Side-chain replacements in a nanobody against UPF0319 protein H1S06_09515

Target, UPF0319 protein H1S06_09515 from Marinobacterium: MKKSITCLLATCALYPAVSFADIEIKPSNGVGILAINGKAVETKTFFSDLPELKAKNGTTQIVVEYTAEITESADDYVLEDSDTFVLTFKAADTTVRVQAPEISNRYDLKSFNRNADWRLLDDRGNPLSFTWGKLEKEGFQLGRDYEKELEEFNSTDTQAAVKSLNTETHSFNKSVPTSQPPSNVHPDQKMVGQMLEYWYEQASDETKNNFKNWLETGQ

Starting nanobody, numbered sequentially along the chain: QVQLAETGGGLVQPGGARTLSCAASESIFNFELLGWYRQAPGKPRELVAEIKSDGIMKYGDSLKGRFTISRDNAANTVNLQMNNLAPEDTALYYCNALWRGPGETVYYWGQGTQVTVSS

Folding the sequences together gives this model.
Amino acid sequence: MKKSITCLLATCALYPAVSFADIEIKPSNGVGILAINGKAVETKTFFSDLPELKAKNGTTQIVVEYTAEITESADDYVLEDSDTFVLTFKAADTTVRVQAPEISNRYDLKSFNRNADWRLLDDRGNPLSFTWGKLEKEGFQLGRDYEKELEEFNSTDTQAAVKSLNTETHSFNKSVPTSQPPSNVHPDQKMVGQMLEYWYEQASDETKNNFKNWLETGQ
Amino acid sequence: QVQLAETGGGLVQPGGARTLSCAASESIFNFELLGWYRQAPGKPRELVAEIKSDGIMKYGDSLKGRFTISRDNAANTVNLQMNNLAPEDTALYYCNALWRGPGETVYYWGQGTQVTVSS
């Protein structure tokens, strides 16, 4: 009679173990994870849990910065951020710890920025290979939009770019504007560029020539 | 593509010594870091020794004093001298190299050489 309960447990064993194959990203002290796979990481607040830093197995792209404690005198230091790096790596079924070396002076921070001196370690402590690039602030900004910066970055030929992340963000852009974009909102400049390219490619040679002449006359 | 080839493995009696050598397909001076890792059956891979381009060395905690890493510039190899070997040193030993280029940080691994301490 109790063996019937064992048969039910054996029936559960007939299902394959359903495990979500992923990695967990763990920044070491001073490291900030600003985005994962093109999506900005939300800042921890007093009333929310720490953000979940996970990604699916395979290729992962992260945006990272290091905040160094720069020694000014024997008893004093200031905080200084590194450049903003994009790191792209491959990993599966592991924790990935993101580390920077200990940096206490501006010379070492400059060397760190030049060499991209990050270390990515799996849960066994083995170092992982990665490609990298940098995000640069363009002019004056009242904040950073890492998702927008990454769309531009991921359209380049840099080794750390992941072009498929842009495809996922534009899956609905198949429609052709019928008359004009929405007039009461500043349109997304990438969409504006796509519309310009679309209409230019549709234009006759005469229209293309007129447009090029308009551009050259300094409109 | 960089290739690393380990030699010097084999069967060793307890208390014996052995030198492992790792040859690289290009100059060992092209790498910022050269090292040795090992993996015993059923255990995670662990650091044995590494040497930086500036000569700074690091050893696994329990291996200091018995194992010595060095570069042989004339032979273009990185070597691991292992002394007073014990059965717990039985493992597959891997050579490892760190290369840095524009937009890249790459770790190269050899295929490994088996060291077996009998008894």

All structures and effects on binding described here were computed, and none has been tested by experiment.

1. After R100K, the modeled interface with the target was plausibly more stable. Arg100, in the binder's CDR3, had packed against target Asp117 and formed a salt bridge with it. Lysine gave up the packing but kept the bridge and added a hydrogen bond to the backbone of target Asn115. Its compact charged tip probably suited this spot better, and the variant became the working design.

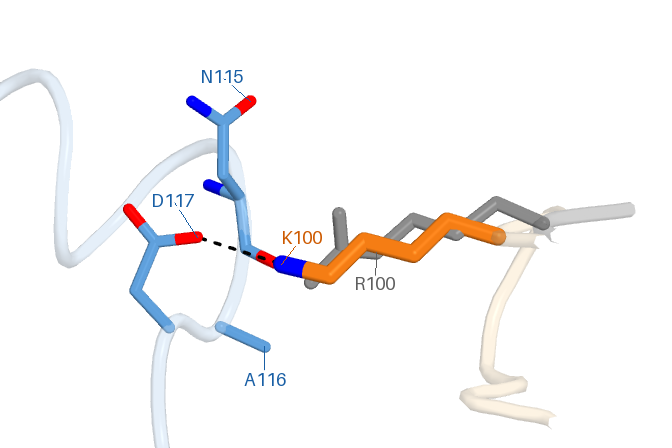
R100K beside target Asn115 and Asp117, with the old side chain gray, the new one orange and target residues blue. Dashes in these pictures mark polar contacts in a single prediction; only those that persist from model to model count as bonds in the text.

2. The model indicated that G103Y/E104T weakened the interface. In CDR3, Tyr103 kept glycine's backbone hydrogen bond to target Trp132 and packed against that residue. Thr104 traded glutamate's packing on target Gln159 for a hydrogen bond and leaned on target Thr131. However, the pose shifted, and hydrogen bonds from binder Tyr37 to target Arg119 and binder Pro102 to target Gln159 disappeared, perhaps outweighing the gains. The pair was dropped.

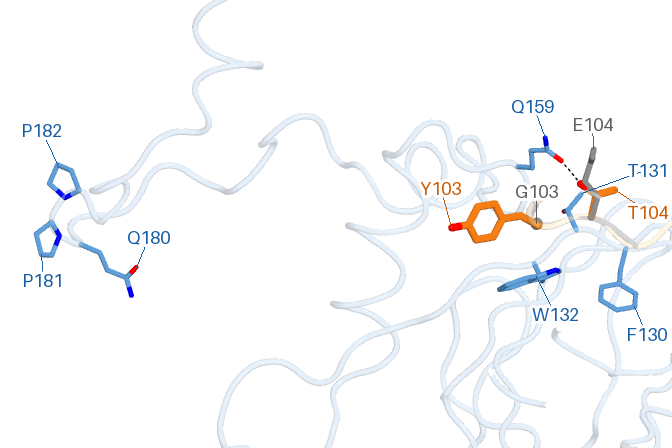
G103Y/E104T near target Thr131, Trp132 and Gln159.

3. Predicted binding deteriorated after T105I/V106W. Ile105 preserved threonine's backbone bond and packing with target Phe130, while Trp106 lay against target Ser129 and Pro177, where valine had only grazed Ser129. The binder shifted, gaining a hydrogen bond to target Gln159 through Glu104 but losing the one through Pro102. Extra hydrophobic bulk brought no apparent net benefit, and neither replacement was kept.

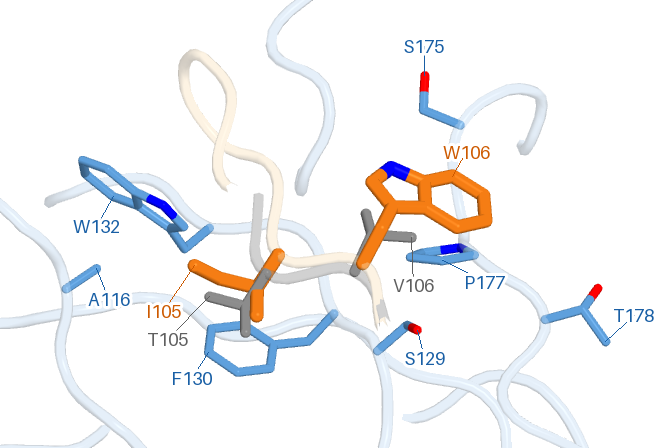
T105I/V106W near target Ser129, Phe130 and Pro177.

4. With Y107F, the modeled interface was plausibly as stable as before. Like tyrosine, this CDR3 phenylalanine packed on target Pro127 and Leu128 and made a backbone hydrogen bond with target Ser129, so the hydroxyl seemed dispensable. It also reached target Arg119, but in the shifted pose that arginine lost its hydrogen bond to binder Tyr37 and its salt bridge to binder Glu50. These changes may have canceled out, and tyrosine stayed.

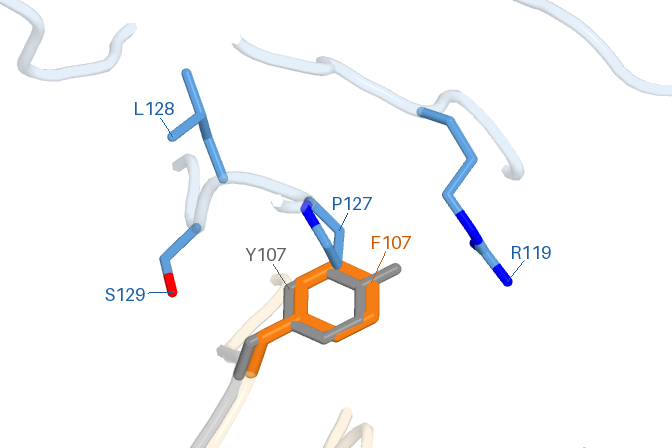
Y107F beside target Arg119, Pro127, Leu128 and Ser129.

5. According to the model, E32I/L33A/W99Y/E104K greatly weakened the interface. Ile32 removed a CDR1 negative charge that had sat near target Asp117, but neither it, Ala33 nor Tyr99 made steady contact. Lys104 packed on target Thr131 instead of Gln159. The binder adopted a different pose, so no single replacement could be blamed, and the set was discarded.

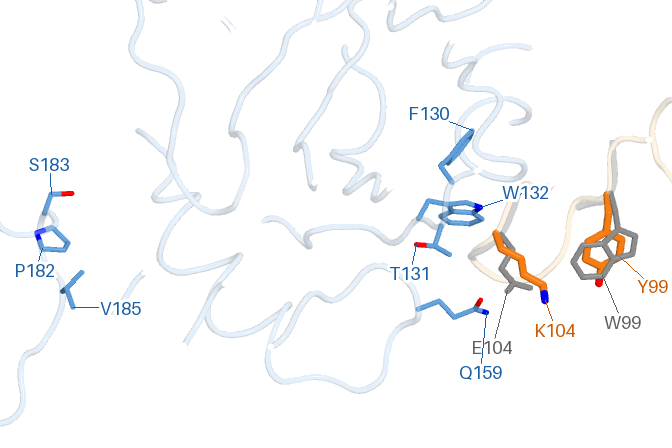
W99Y and E104K, with target Thr131, Trp132 and Gln159.

6. Computed binding declined after L33D/G103H/E104N/V106Q. His103 added packing and hydrogen bonding at target Trp132, Asn104 rested on target Thr131, and Gln106 hydrogen-bonded to target Ser129. Asp33 lost leucine's light touch on target Arg119, and as the pose moved, binder Tyr37 and Glu50 also let go of that arginine. The new polar contacts apparently did not make up for this, and the working design stood.

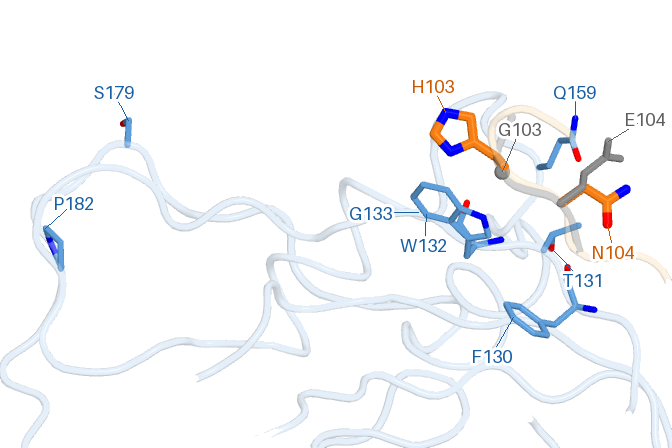
G103H and E104N near target Thr131, Trp132 and Gln159.

7. The modeled interface after V106T/Y107W was plausibly more stable. Thr106, like valine, only brushed target Ser129. Trp107 retained tyrosine's contacts with target Pro127, Leu128 and Ser129 and extended onto target Arg119, whose flat charged group is well suited to an aromatic neighbor. Binder Tyr37 lost its bond to that arginine and binder Glu104 its packing on target Gln159, but the Glu50 salt bridge survived, unlike in step 4. The larger ring was a likely contributor, though not tested alone, and both replacements entered the working design.

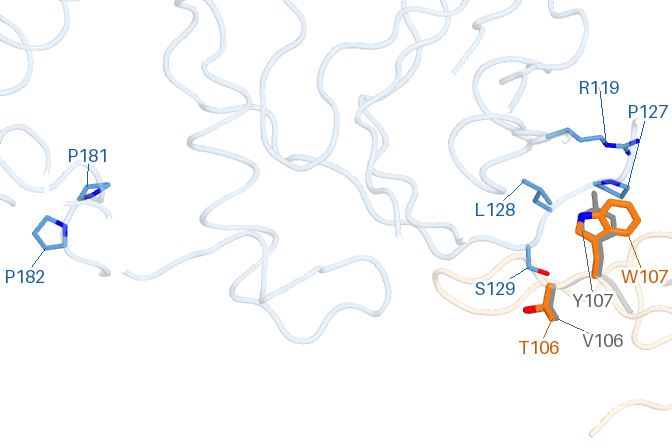
V106T/Y107W beside target Arg119, Pro127, Leu128 and Ser129.

8. The model suggested that E50Y/P102T/G103F/E104V severely weakened the interface. It could not place this binder reliably, so the new contacts were unknown. The replacements removed the CDR2 carboxylate that paired with target Arg119 and rebuilt the CDR3 stretch whose backbone bonded to target Gln159 and Trp132. Disturbing both regions may have been too much, and none was retained.

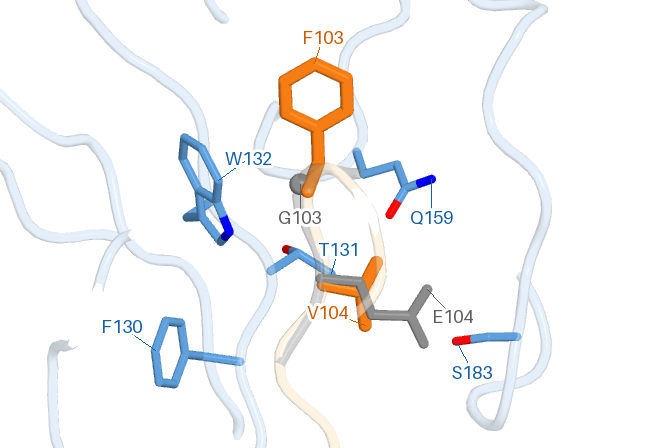
G103F and E104V, with target Thr131, Trp132 and Gln159.

9. Predicted binding fell after N96I/W107I. Ile96 packed on target Pro127, which asparagine had scarcely reached. Ile107 held the contacts with target Pro127, Leu128 and Ser129 but no longer covered target Arg119. This was consistent with a broad aromatic ring being useful at binder position 107, although the paired replacement left the cause uncertain. The working design was unchanged.

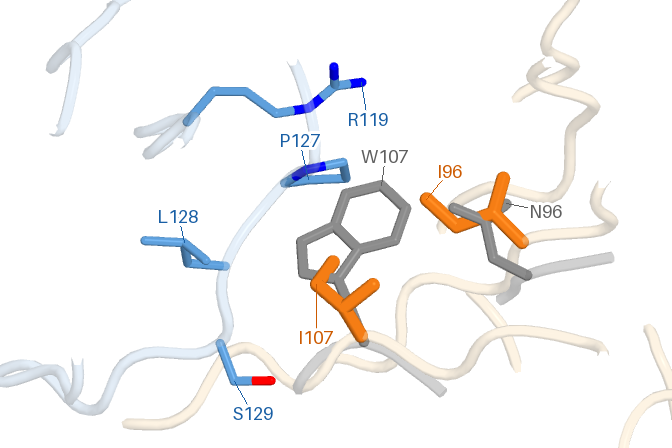
N96I/W107I near target Arg119, Pro127 and Leu128.

10. K100S left the modeled interface plausibly less stable. Serine, short and uncharged, made no lasting contact where lysine had bridged to target Asp117 and bonded to the backbone of target Asn115. As a lone replacement, it suggested that this position needed enough length to reach the target. Lysine stayed.

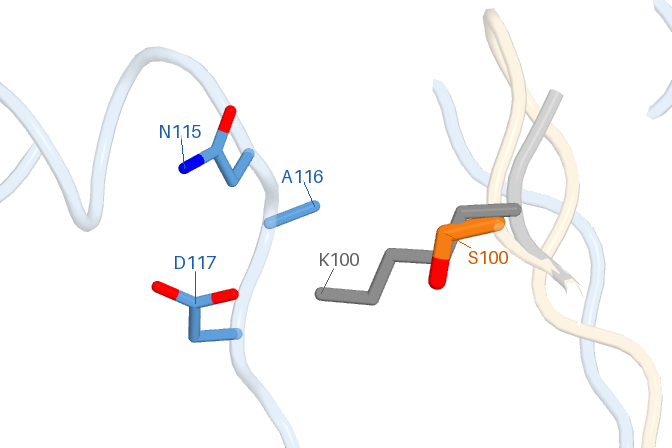
K100S beside target Asn115 and Asp117.

11. In the model, G101K/P102R/E104R/T106S weakened the interface sharply. Arg104 packed on target Thr131 and hydrogen-bonded to target Gln159, but Arg102 lost proline's backbone bond to that glutamine. Lys101 found no steady partner, and Ser106 still only skimmed target Ser129. Replacing glycine and proline while clustering positive charges may have upset the loop's shape, and the set was rejected.

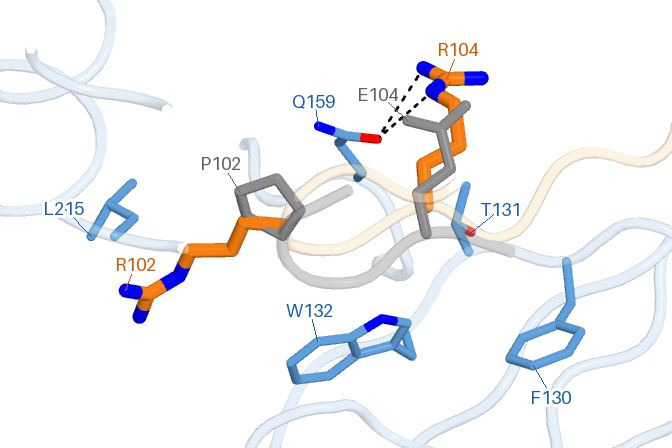
P102R and E104R near target Thr131 and Gln159.

12. Computed binding deteriorated greatly after N96F/G103L/E104A/T105L. Leu103 and Leu105 kept the backbone bonds to target Trp132 and Phe130 and packed on those residues, Ala104 met target Thr131, and Phe96 made no steady contact. The pose shifted, however, and binder framework residues Pro44 and Arg45 came away from target Arg124 and Asn126. A more hydrophobic CDR3 seemed a poor exchange for that support and was not adopted.

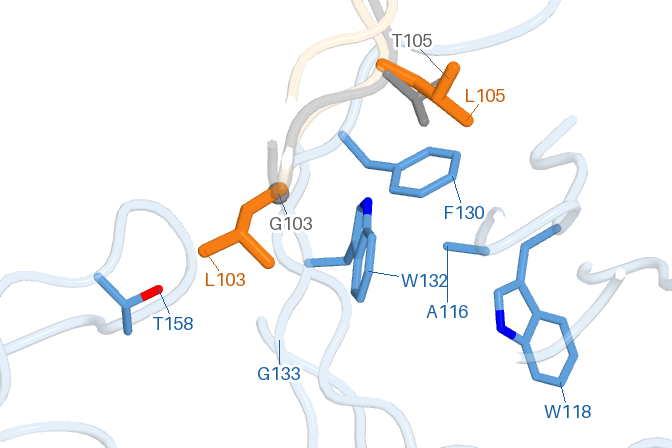
G103L and T105L beside target Phe130 and Trp132.

13. After E50P, the modeled interface was plausibly less stable. Proline could not reproduce glutamate's salt bridge with target Arg119, and binder Trp107 also stopped packing on that arginine. The carboxylate may have held the arginine against the ring, though proline could also have strained the binder's backbone. Glutamate was retained.

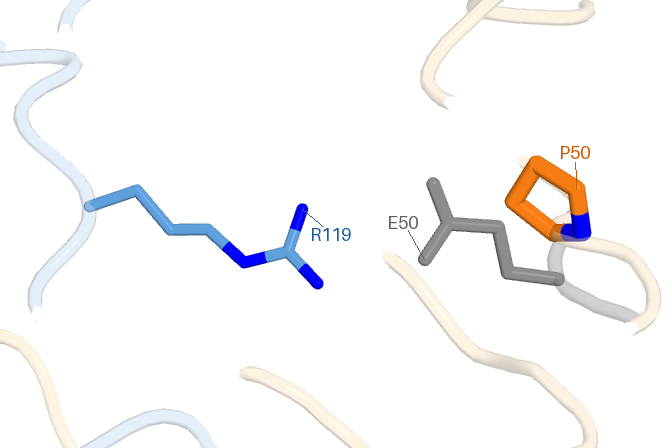
E50P beside target Arg119.

14. The model found that K100A/E104Q weakened the interface. Gln104 stayed as loosely engaged with the target as glutamate had been, while Ala100 lost lysine's bonds to target Asn115 and Asp117. The resemblance to step 10 pointed to the shortened side chain as the likelier cause, and the pair was set aside.

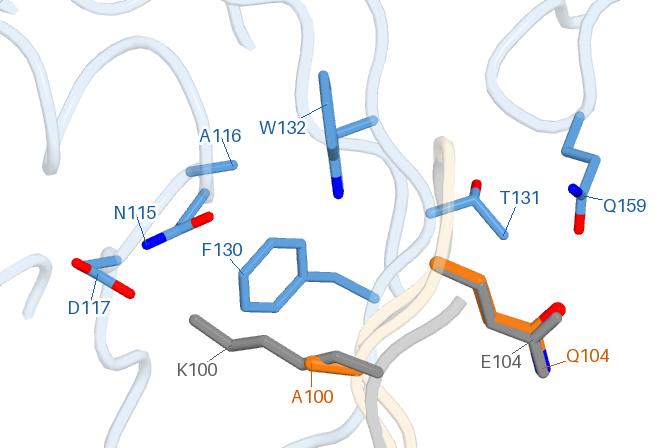
K100A/E104Q, with target Asn115, Asp117 and Gln159.

15. Predicted binding remained comparable after K100I/T105N. Ile100 gave up lysine's polar bonds but, unlike serine or alanine, packed on target Asn115. Asn105 preserved threonine's contacts with target Phe130. Binder Glu104 gained a backbone hydrogen bond with target Trp132 and packing on target Gln159, and binder Glu32 no longer sat near the like-charged target Asp117. Together these may have offset the missing salt bridge, but the working design stayed as it was.

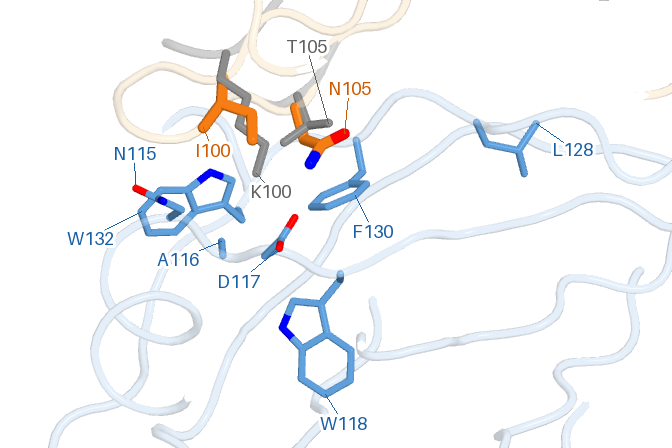
K100I/T105N near target Asn115, Asp117 and Phe130.

16. With L33I/M57I/E104T/T105N, the modeled interface was plausibly more stable. Thr104 hydrogen-bonded to target Gln159, which glutamate had only brushed, this time with binder Gly103 and the Pro102 bond intact, unlike in step 2. Asn105 maintained the contacts with target Phe130, Ile33 still grazed target Arg119, and Ile57 in CDR2 had no steady contact. The close approach of binder Glu32 to target Asp117 vanished, although that had also happened in weaker variants. No replacement could be credited individually, and all were carried into the working design.

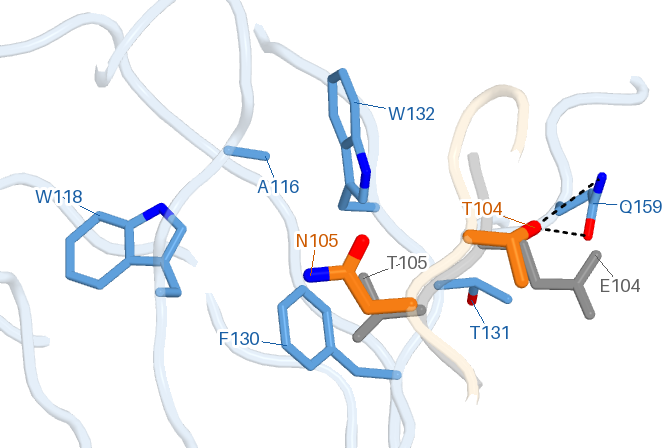
E104T and T105N near target Phe130 and Gln159.

17. The model indicated that I33A/E50I/N96M/T106S greatly weakened the interface, and it yielded no trustworthy pose. Binder positions 33, 96 and 106 had touched the target only lightly, whereas Glu50 had supplied the salt bridge to target Arg119. Its removal was a reasonable suspect, given step 13, but could not account with certainty for so large a drop. The set was discarded.

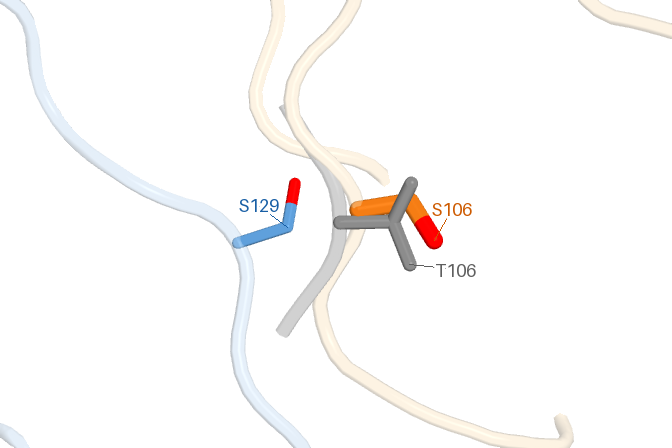
T106S beside target Ser129.

The best design overall came from step 16 and carried L33I/M57I/R100K/E104T/T105N/V106T/Y107W. Its interface was modeled with confidence, and its predicted binding was far better than that of the starting nanobody.

Final sequence: QVQLAETGGGLVQPGGARTLSCAASESIFNFEILGWYRQAPGKPRELVAEIKSDGIIKYGDSLKGRFTISRDNAANTVNLQMNNLAPEDTALYYCNALWKGPGTNTWYWGQGTQVTVSS

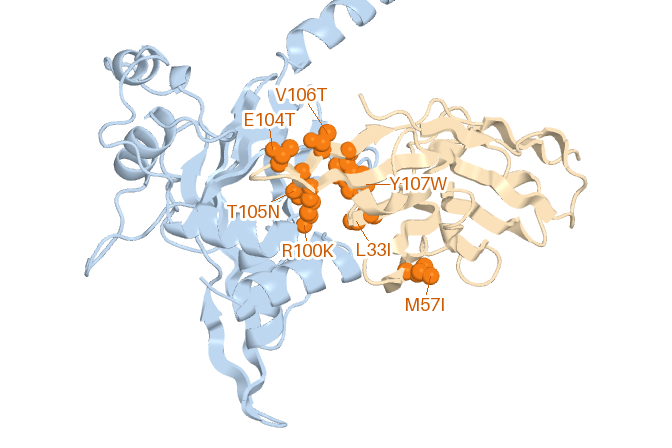
The final complex, with the target pale blue, the binder pale orange and side chains that differ from the start as orange spheres.

The predictions favored a binder that paired its CDR3 backbone with the target's, through position 103 to target Trp132 and position 105 to target Phe130. Binder Pro102 and a small polar Thr104 bonded to target Gln159. Glycine at 103 and threonine or asparagine at 105 were the safest choices, since bulkier or more hydrophobic alternatives appeared only in weaker combinations.

Nearby, the models preferred lysine at binder position 100 for target Asn115 and Asp117, glutamate at 50 for target Arg119, and an aromatic ring at 107, with tryptophan spanning target Arg119, Pro127 and Leu128. Binder framework residues Tyr37, Pro44, Arg45 and Trp109 supported these contacts along the target loop from Arg124 to Pro127. The predictions argued against very short side chains at 100, losing the carboxylate at 50, crowding CDR3 with positive charge, and adding local contacts at the cost of established ones elsewhere.